# Reading a nanobody interface, one mutation at a time

The target is a helix-turn-helix transcriptional regulator from Burkholderiales, and the sequence shown may be one domain of it. Proteins of this family typically bind DNA.

The site is a mostly helical surface with a loop along one edge. Its helices offer nonpolar residues (Ile24, Ala25, Val28, Ala29, Phe86, Leu87), charged ones (Lys8, Glu21, Glu27, Arg32) and small polar ones (Ser78, Ser79, Ser82, Thr83), along with His20. The loops add Asn11 to Lys15, Asn16, Thr18 and Glu91.

The binder is a nanobody, numbered sequentially along the chain shown. No molecule here has been made or tested: structures and binding effects alike are computed predictions.

Target sequence: MLREERKKLRNEPPKNLTAHEYAIAIEVALKREIGASRHAVKTLCKLTNASERTVQNWLAGVRGPSAVHLILLAQNFSSVRSTIMFLSGQEGQYAVGSEIIVDLLFEAIALLTQQ

Starting nanobody, the first parent sequence: QVQLQESGGGLVQAGGSLRLSCAASGNISGIIATGWYRQAPGKERELVASIRSDGSTNYADSVKGRFTISRDNAKNTVYLQMNSLKPEDTAVYYCAARAFEYDSSTEKFTPKSDYWGQGTQVTVSS

A model of the two together, with the target as the first chain:
Amino acid sequence: MLREERKKLRNEPPKNLTAHEYAIAIEVALKREIGASRHAVKTLCKLTNASERTVQNWLAGVRGPSAVHLILLAQNFSSVRSTIMFLSGQEGQYAVGSEIIVDLLFEAIALLTQQ
Amino acid sequence: QVQLQESGGGLVQAGGSLRLSCAASGNISGIIATGWYRQAPGKERELVASIRSDGSTNYADSVKGRFTISRDNAKNTVYLQMNSLKPEDTAVYYCAARAFEYDSSTEKFTPKSDYWGQGTQVTVSS
Repeated sequence: MLREERKKLRNEPPKNLTAHEYAIAIEVALKREIGASRHAVKTLCKLTNASERTVQNWLAGVRGPSAVHLILLAQNFSSVRSTIMFLSGQEGQYAVGSEIIVDLLFEAIALLTQQ
Repeated sequence: QVQLQESGGGLVQAGGSLRLSCAASGNISGIIATGWYRQAPGKERELVASIRSDGSTNYADSVKGRFTISRDNAKNTVYLQMNSLKPEDTAVYYCAARAFEYDSSTEKFTPKSDYWGQGTQVTVSS
């Protein structure tokens, strides 16, 4: 397992974030939390007061939300808040510490259970 | 969750051309970049070319002007057109994809750079 390489590469935010990469990040977050069904579209329209076409563009990764829409999404979805934290470079401080502790505990359990 | 299928490798004379294909399937909606890496015997794996989701490209200095990366979004396939091939281009070529993923159970949003194809051999004879 490439644990050291994985931690280095996977926990760093994109350095040159493009608008299209931003759109994909929000698409992934929304789909994983609420999906892309007709119900999801209606819910997102109600929460943001955005048009169906605008919401469909978010769910297709075509265009990311405006700043106001992003704030409204962040108020309602932990996935969106987590994505903002990652893209802004804030996520990794606490997650890195937790992953190290979890890795050490798994190694200790493996050693203790070998008897 | 993302599967990559490479094709187009083989044996070619120096100065010849090959086109490699990398077809992506599975949960491809989060892919932000696809690229080609190569590894010659006894050498480290190196980036050859990459294409980002916005279409921007990057090339290793050793292949600039000879290799072209392109994407067909309708087929979810990325191509590497390799022209003016040299014996030094002999290697196993790997397709790789970087994707954003969100795990709702852990609430983590991380890029993943560990989606790789099986590799395809390119051999350039003198």

## R52Q + S53R

Q: Both positions sit in CDR2. Arg52 becomes glutamine and Ser53 becomes arginine. Claim: this variant is a better binder than the parent sequence. Agree or disagree?

A: Disagree; it is predicted to bind worse, so the parent sequence stays. The positive charge leaves position 52 and reappears next door. The model finds no reliable placement for either nanobody on the target, so no contact can explain the result.

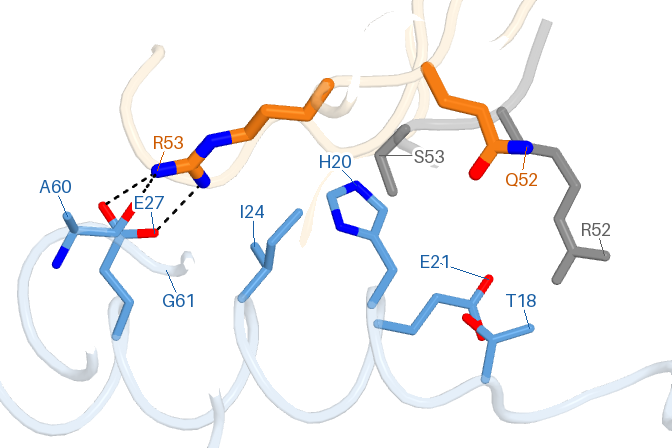
Close-up of R52Q + S53R, with the old side chains gray, the new ones orange and target residues Thr18, His20, Glu21, Ile24, Glu27, Ala60 and Gly61 blue. Dashes in these pictures mark polar contacts in a single prediction; the text goes by what most predictions agree on, which may be fewer bonds.

## G30M + T110E

Q: Gly30 in CDR1 gains a long, nonpolar methionine side chain, and Thr110 in CDR3 becomes a negatively charged glutamate. Would G30M + T110E tighten or loosen the grip on the target?

A: Loosen it, by prediction, and the parent sequence is kept. Both mutations add bulk, and one adds charge. Without a dependable pose before or after, it is unclear which of them does the harm.

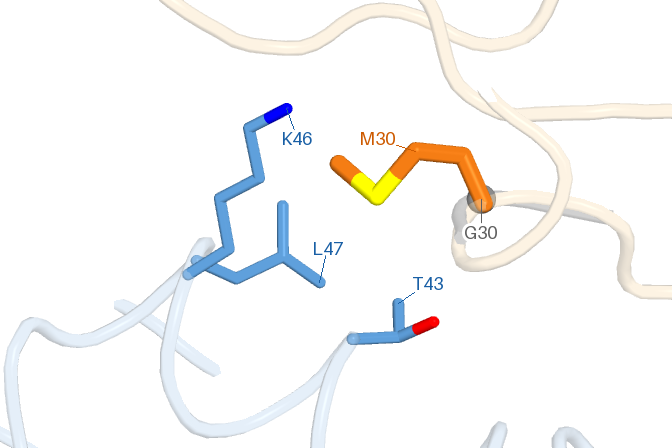
Close-up of G30M, the old binder laid onto the new pose, with target residues Thr43, Lys46 and Leu47.

## Y102S + F109Y

Q: Two CDR3 aromatics change. Tyr102 shrinks to serine, while Phe109 gains a hydroxyl as tyrosine. What happens to binding if we go with Y102S + F109Y?

A: Binding is predicted to get weaker, and the parent sequence stands. The first mutation removes an aromatic ring; the second keeps the ring but makes it more polar. Either could matter, yet neither design is placed confidently enough to show what the two residues touch.

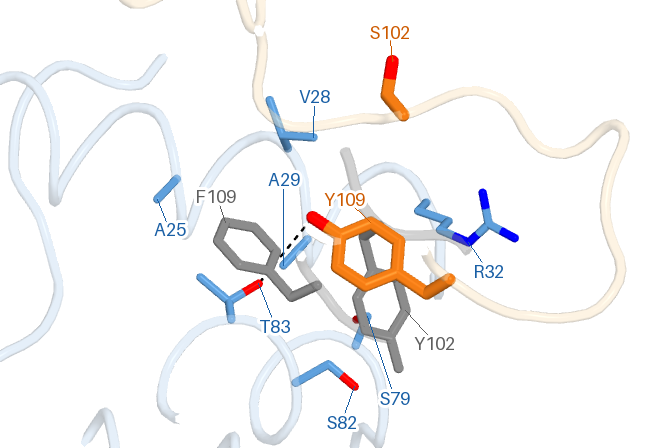
Close-up of Y102S + F109Y, the old binder laid onto the new pose, with target residues Ala25, Val28, Ala29, Arg32, Ser79, Ser82 and Thr83.

## R52I + T110Y

Q: Arg52 in CDR2 gives up its charge for nonpolar isoleucine, and Thr110 in CDR3 becomes a large aromatic tyrosine. Is R52I + T110Y something I'd regret ordering, binding-wise?

A: Probably; the prediction is worse binding, so neither mutation is carried forward. Position 52 has now lost its positive charge twice, each time with a partner mutation and a worse result. That is a pattern to watch, though still no trustworthy contacts back it up.

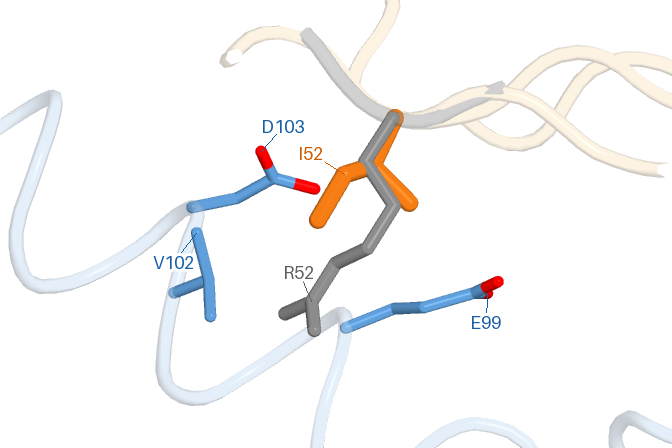
Close-up of R52I, the old binder laid onto the new pose, with target residues Glu99, Val102 and Asp103.

## I32Y + F100L

Q: In CDR1, Ile32 becomes the larger, aromatic tyrosine; in CDR3, Phe100 becomes leucine, nonpolar but without a ring. Claim: the I32Y + F100L variant beats the parent sequence. Agree or disagree?

A: Disagree; it is predicted to bind worse, and the parent sequence remains. One position gains a ring and the other loses one, so the total aromatic content is unchanged. Where the rings sit may matter, but the uncertain poses cannot settle that.

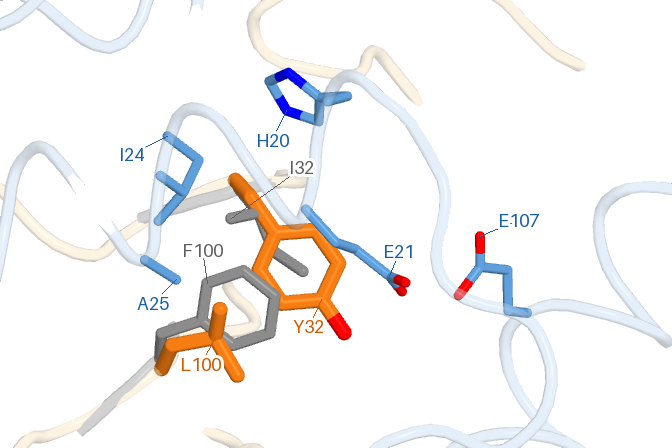
Close-up of I32Y + F100L, the old binder laid onto the new pose, with target residues His20, Glu21, Ile24, Ala25 and Glu107.

## D54M + F109G

Q: Asp54 in CDR2 trades its negative charge for nonpolar methionine. Phe109 in CDR3 becomes glycine, which has no side chain to speak of. Would D54M + F109G tighten or loosen the grip?

A: Loosen it, according to the prediction, and the parent sequence is retained. Glycine leaves position 109 with nothing to bury and makes the loop more flexible, a plausible cost. The share owed to D54M is unknown, and again no firm pose exists to check.

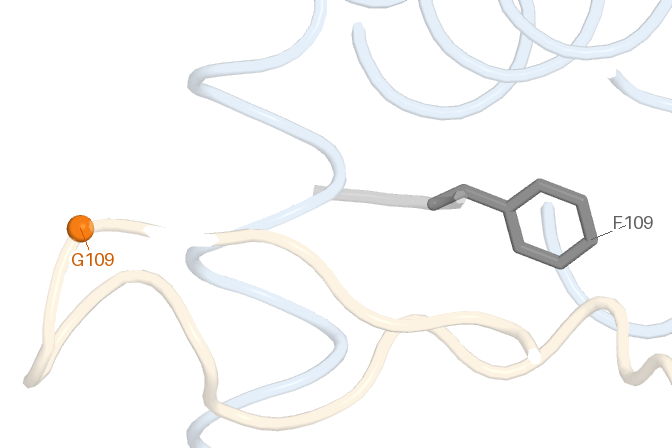
Close-up of F109G, the old binder laid onto the new pose, with no target residue close enough to be drawn.

## R52Q + F109Y

Q: Two mutations already seen with other partners now meet: Arg52 in CDR2 becomes glutamine and Phe109 in CDR3 becomes tyrosine. What happens to binding?

A: It is predicted to weaken, so the parent sequence holds. Glutamine can still form hydrogen bonds but carries no charge, and tyrosine is more polar than phenylalanine. Both have been in losing pairs before, which makes each suspect without convicting either. The contacts remain unresolved.

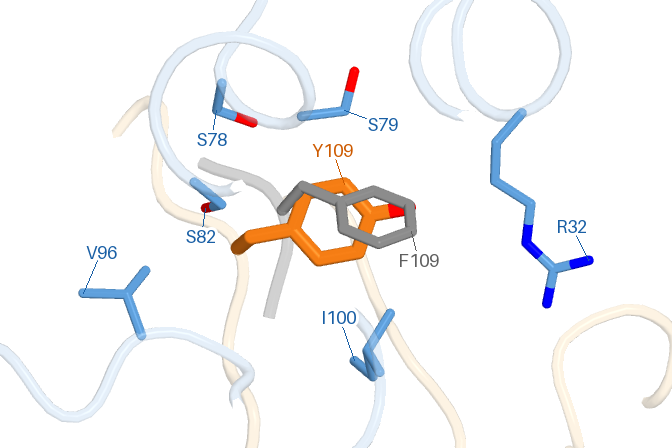
Close-up of F109Y, the old binder laid onto the new pose, with target residues Arg32, Ser78, Ser79, Ser82, Val96 and Ile100.

## Y102A + E107N

Q: Both changes are in CDR3. Tyr102 is cut back to alanine, and Glu107 becomes asparagine, similar in polarity but uncharged. Is Y102A + E107N something I'd regret ordering?

A: Probably; binding is predicted to get worse, and the parent sequence is unchanged. This is the second time position 102 loses its ring in a weaker variant. The loss of charge at 107 may contribute too, and the model offers no settled contacts to separate them.

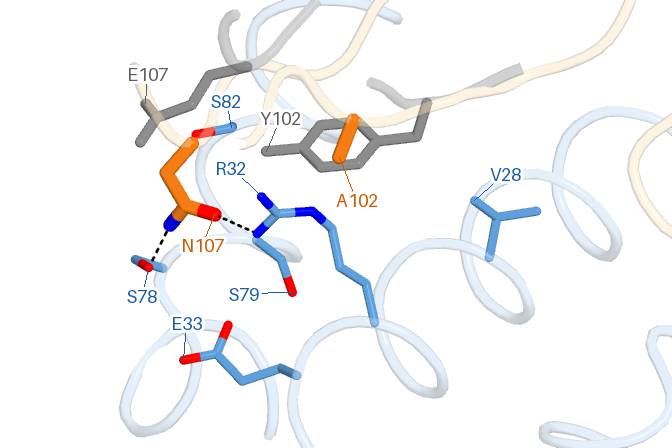
Close-up of Y102A + E107N, with target residues Val28, Arg32, Glu33, Ser78, Ser79 and Ser82.

## S104T + F109M

Q: In CDR3, Ser104 gains a methyl group as threonine, and Phe109 swaps its rigid ring for methionine's flexible, nonpolar chain. Claim: this variant is a better binder than the parent sequence. Agree or disagree?

A: Agree, it is predicted to bind better, and both mutations enter the new parent sequence. The model now commits to a pose. Met109 nestles against the target's Ala25, Val28, Ala29, Thr83 and Phe86, and its backbone hydrogen-bonds to Ser82. Thr104 rests against Arg32. A flexible nonpolar chain probably suits this largely nonpolar patch, though the pair was never split.

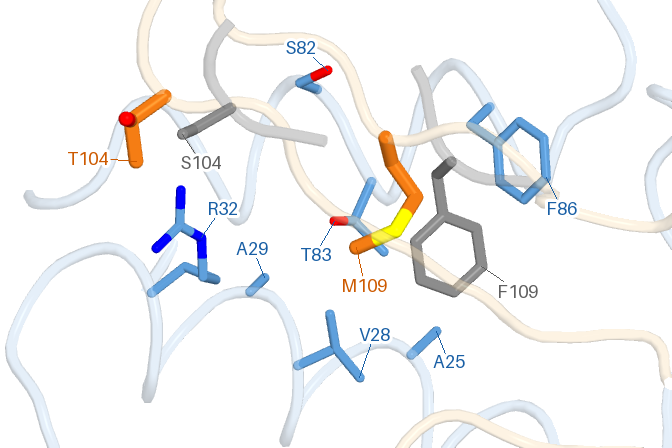
Close-up of S104T + F109M, with target residues Ala25, Val28, Ala29, Arg32, Ser82, Thr83 and Phe86.

## E107D + D114E

Q: Two CDR3 acids trade lengths: Glu107 shortens to aspartate and Asp114 lengthens to glutamate. Would E107D + D114E tighten or loosen the grip?

A: Neither, likely; predicted binding is about the same, so the parent sequence is kept. Residue 107 keeps its backbone hydrogen bond to the target's Ser82, and the aspartate side chain adds bonds to Ser78 and Ser82. Against that, residue 114 gives up a faint contact with Leu9 and Arg10, Ile32 leaves Pro14, and Arg98 leaves Glu12 and Pro13. Gains and losses may simply cancel.

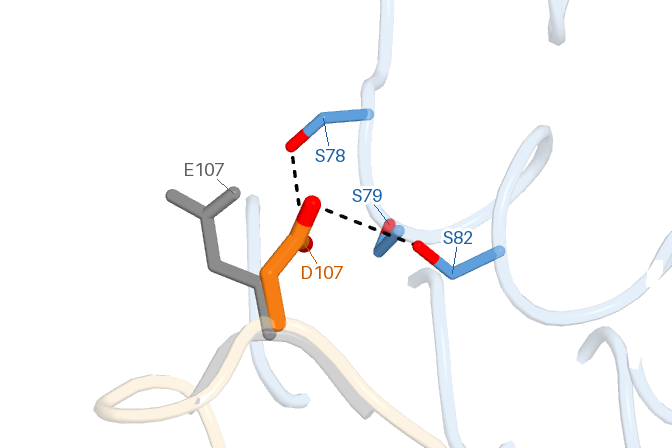
Close-up of E107D, with target residues Ser78, Ser79 and Ser82.

## I32V + Y102K

Q: Ile32 in CDR1 lies against the target's Pro14, Glu21 and Ile24; it becomes the slightly smaller valine. Tyr102 in CDR3 lies against Arg32 and Ser79, with a backbone hydrogen bond to Arg32; it becomes lysine. What happens to binding?

A: It gets much weaker, the model predicts, and the parent sequence stays. The confident pose disappears, taking these contacts with it. Lysine replaces an aromatic ring with a positive charge beside the equally positive Arg32, a likely problem, but the share due to I32V is not isolated.

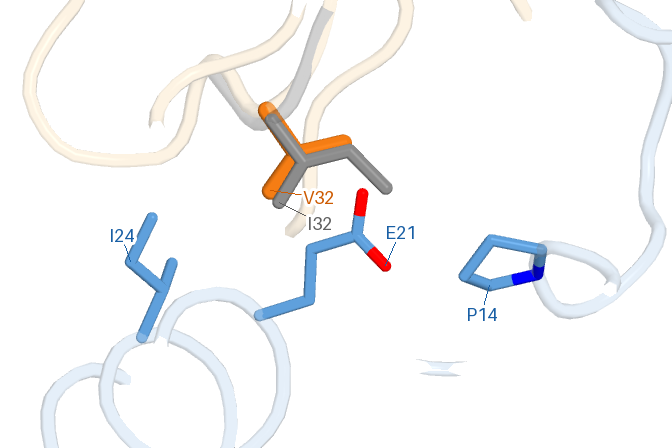
Close-up of I32V, the variant laid onto the earlier design's pose, with target residues Pro14, Glu21 and Ile24.

## R52D + M109Y

Q: Arg52 in CDR2 forms a salt bridge with the target's Glu21, and its side chain hydrogen-bonds to the backbone of Asn16; it becomes aspartate. Met109, in its nonpolar patch, becomes tyrosine. Is R52D + M109Y something I'd regret ordering?

A: Probably; binding is predicted to be far worse, so both mutations are dropped. The pose is no longer reliable. Aspartate would put a negative charge where a positive one met Glu21, so repulsion is a reasonable inference. Tyrosine at 109 may add to the damage.

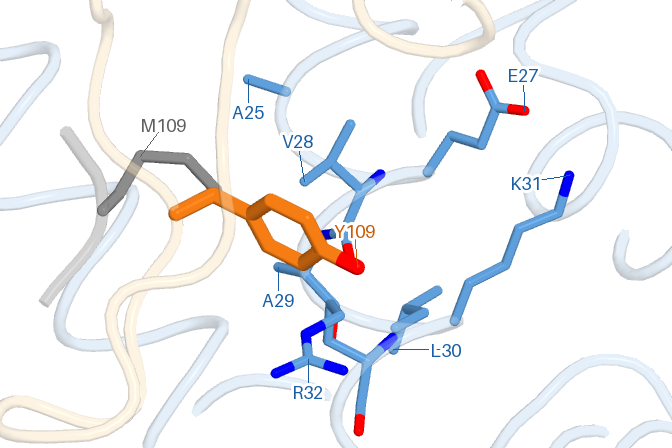
Close-up of M109Y, the variant laid onto the earlier design's pose, with target residues Ala25, Glu27, Val28, Ala29, Leu30, Lys31 and Arg32.

## G30K + E107H

Q: Gly30 in CDR1 comes only lightly near the target's Ile24 and Val28; it becomes long, charged lysine. Glu107 in CDR3, whose backbone bonds to Ser82, becomes histidine. Claim: this variant is a better binder than the parent sequence. Agree or disagree?

A: Disagree; it is predicted to bind far worse, and the parent sequence remains. The confident placement is lost. A long side chain at position 30 may crowd a spot where glycine fits, which would also suit the earlier result with methionine. The effect of E107H cannot be separated.

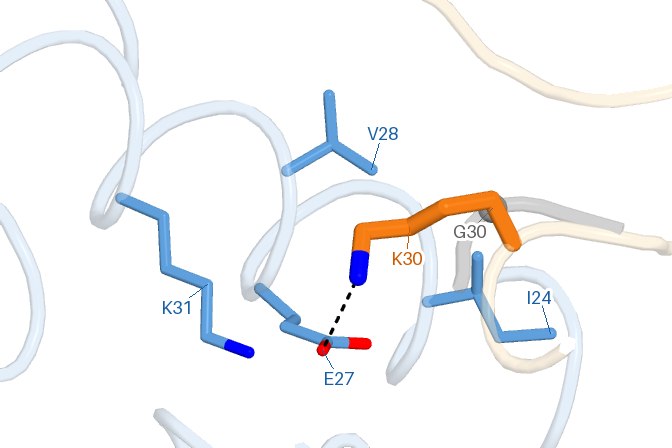
Close-up of G30K, with target residues Ile24, Glu27, Val28 and Lys31.

## A97L + Y102I

Q: Ala97, at the start of CDR3, has no lasting contact with the target and becomes the larger leucine. Tyr102, set against Arg32 and Ser79, becomes isoleucine. Would A97L + Y102I tighten or loosen the grip?

A: Loosen it, and by a wide margin in the prediction; the parent sequence is kept. No dependable pose survives. Isoleucine is nonpolar but has no aromatic ring to lay against Arg32, which may be the main loss. A97L could also disturb the loop from within.

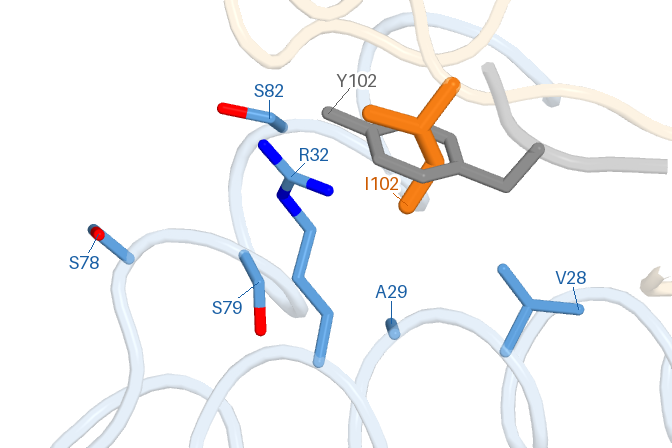
Close-up of Y102I, with target residues Val28, Ala29, Arg32, Ser78, Ser79 and Ser82.

## R52I + E101D

Q: Arg52 in CDR2, paired with the target's Glu21 and bonded to the backbone of Asn16, becomes isoleucine. Glu101 in CDR3, which only grazes Val28, shortens to aspartate. What happens to binding?

A: Much weaker binding is predicted, so the parent sequence stands. The pose dissolves again. Isoleucine can form neither the salt bridge nor the hydrogen bond, the likelier cause given how little Glu101 touches, though the two mutations were not tested apart.

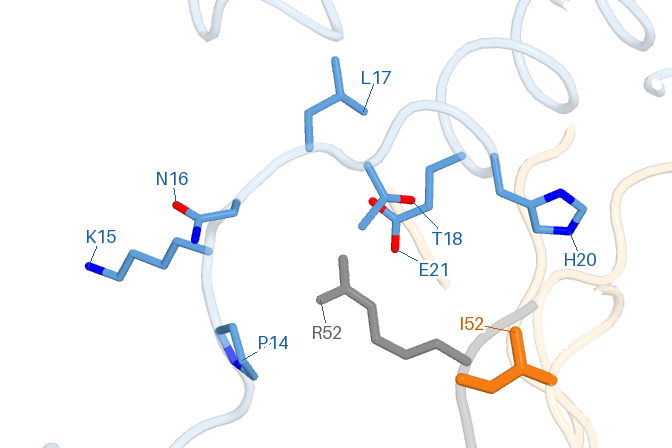
Close-up of R52I, with target residues Pro14, Lys15, Asn16, Leu17, Thr18, His20 and Glu21.

## P111L + D114E

Q: Late in CDR3, Pro111 sits against the target's Phe86 and becomes leucine. Asp114, barely in reach of Leu9 and Arg10, becomes glutamate. Is P111L + D114E something I'd regret ordering?

A: No, it is predicted to improve binding by a large step, and both mutations join the parent sequence. Leu111 keeps Phe86, adds Pro14 and gains a backbone hydrogen bond to Asn11, which Thr110 now also touches. Glu114 has no steady contact, and Tyr37 and Arg98 lose theirs with Leu9 and Glu12. Leucine's nonpolar side chain probably suits Pro14 and Phe86. D114E changed little when paired with E107D, which points towards P111L without proving it.

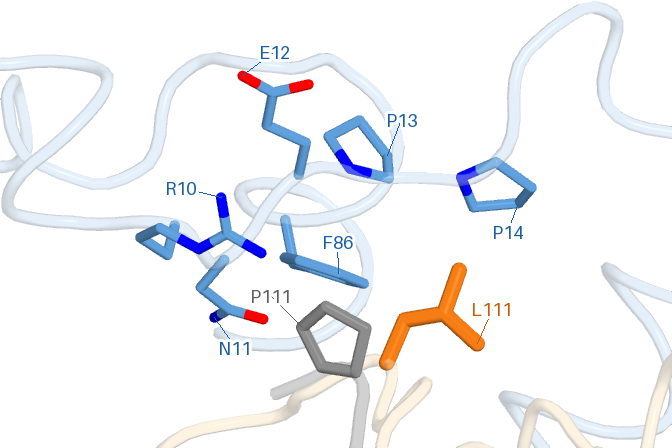
Close-up of P111L, with target residues Arg10, Asn11, Glu12, Pro13, Pro14 and Phe86.

## S53G + M109L

Q: Ser53 in CDR2 lightly touches the target's His20, Glu21 and Ile24; it becomes glycine. Met109 becomes leucine, also nonpolar but shorter and branched. Claim: this variant is a better binder than the parent sequence. Agree or disagree?

A: Disagree; it is predicted to bind far worse, and the parent sequence stays. Yet most contacts survive. Leu109 keeps its backbone bond to Asn11 and its packing on Val28, Thr83 and Phe86, exchanging Ala29 for Ala25. Gly53 retains only a faint touch on His20, Ile32 leaves Pro14, and Tyr102 gains Ala29. These modest shifts do not account for so large a drop.

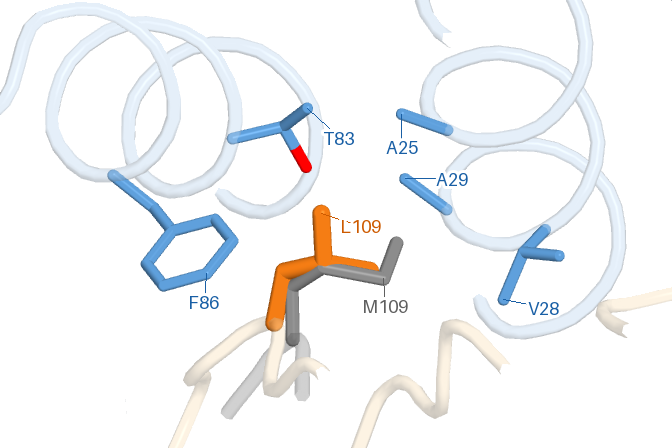
Close-up of M109L, with target residues Ala25, Val28, Ala29, Thr83 and Phe86.

## A99V + K112N

Q: Neither CDR3 residue has a steady contact with the target. Ala99 becomes the bulkier valine, and Lys112 gives up its positive charge as asparagine. Would A99V + K112N tighten or loosen the grip?

A: Tighten it, the model predicts, and both mutations are carried forward. Val99 and Asn112 make no steady target contacts either, so the interface does not explain the gain. An indirect effect on the loop is possible, but nothing here demonstrates it.

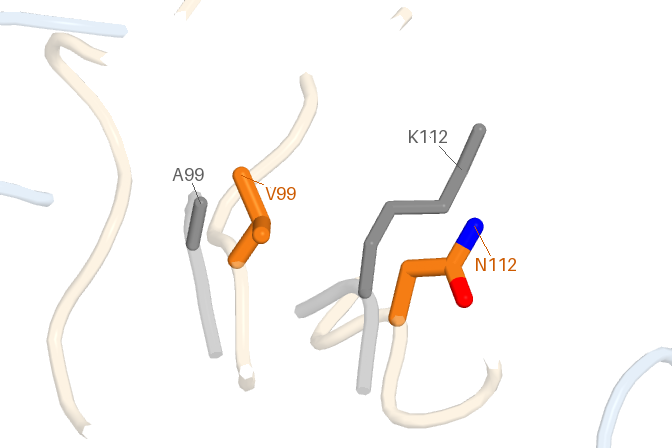
Close-up of A99V + K112N, with no target residue close enough to be drawn.

## The final design

The last variant is the best overall. It carries A99V, S104T, F109M, P111L, K112N and D114E, has a confident modelled pose, and is predicted to bind far better than the starting nanobody.

Final nanobody: QVQLQESGGGLVQAGGSLRLSCAASGNISGIIATGWYRQAPGKERELVASIRSDGSTNYADSVKGRFTISRDNAKNTVYLQMNSLKPEDTAVYYCAARVFEYDTSTEKMTLNSEYWGQGTQVTVSS

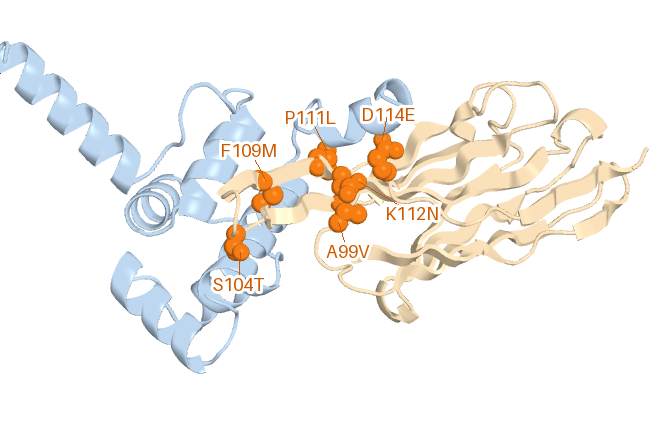
The whole final complex, with the target pale blue, the binder pale orange and the side chains that differ from the start shown as orange spheres.

## What this target wants from a binder

The predictions favor a nonpolar CDR3 centred on Met109, which reaches Ala25, Val28, Ala29, Thr83 and Phe86 on the target. Tyrosine, glycine and leucine at 109 all appear in weaker variants, so being nonpolar is not enough by itself. Leu111 extends this contact to Pro14 and Phe86. Phe100 lies against Pro14, Ile24, Ala25, Phe86 and Leu87, and its one replacement, leucine, came in a losing pair.

Around that core, position 52 wants a positive charge for Glu21: glutamine, isoleucine and aspartate all fared worse. Position 102 wants tyrosine beside Arg32 and Ser79, since serine, alanine, lysine and isoleucine all lost. Ile32 suits Pro14, Glu21 and Ile24 better than tyrosine or valine seemed to. Ser53 hydrogen-bonds to His20, and neither arginine nor glycine did well there.

What to avoid, then, is losing the charge at 52, losing the ring at 102, or placing a long side chain at 30. At 107, whose backbone bonds to Ser82, aspartate looked tolerable, while asparagine and histidine sat in weaker variants. Every mutation was tried with a partner, so these are well-supported leanings, not isolated effects, and the gain from A99V + K112N is a reminder that contacts do not tell the whole story.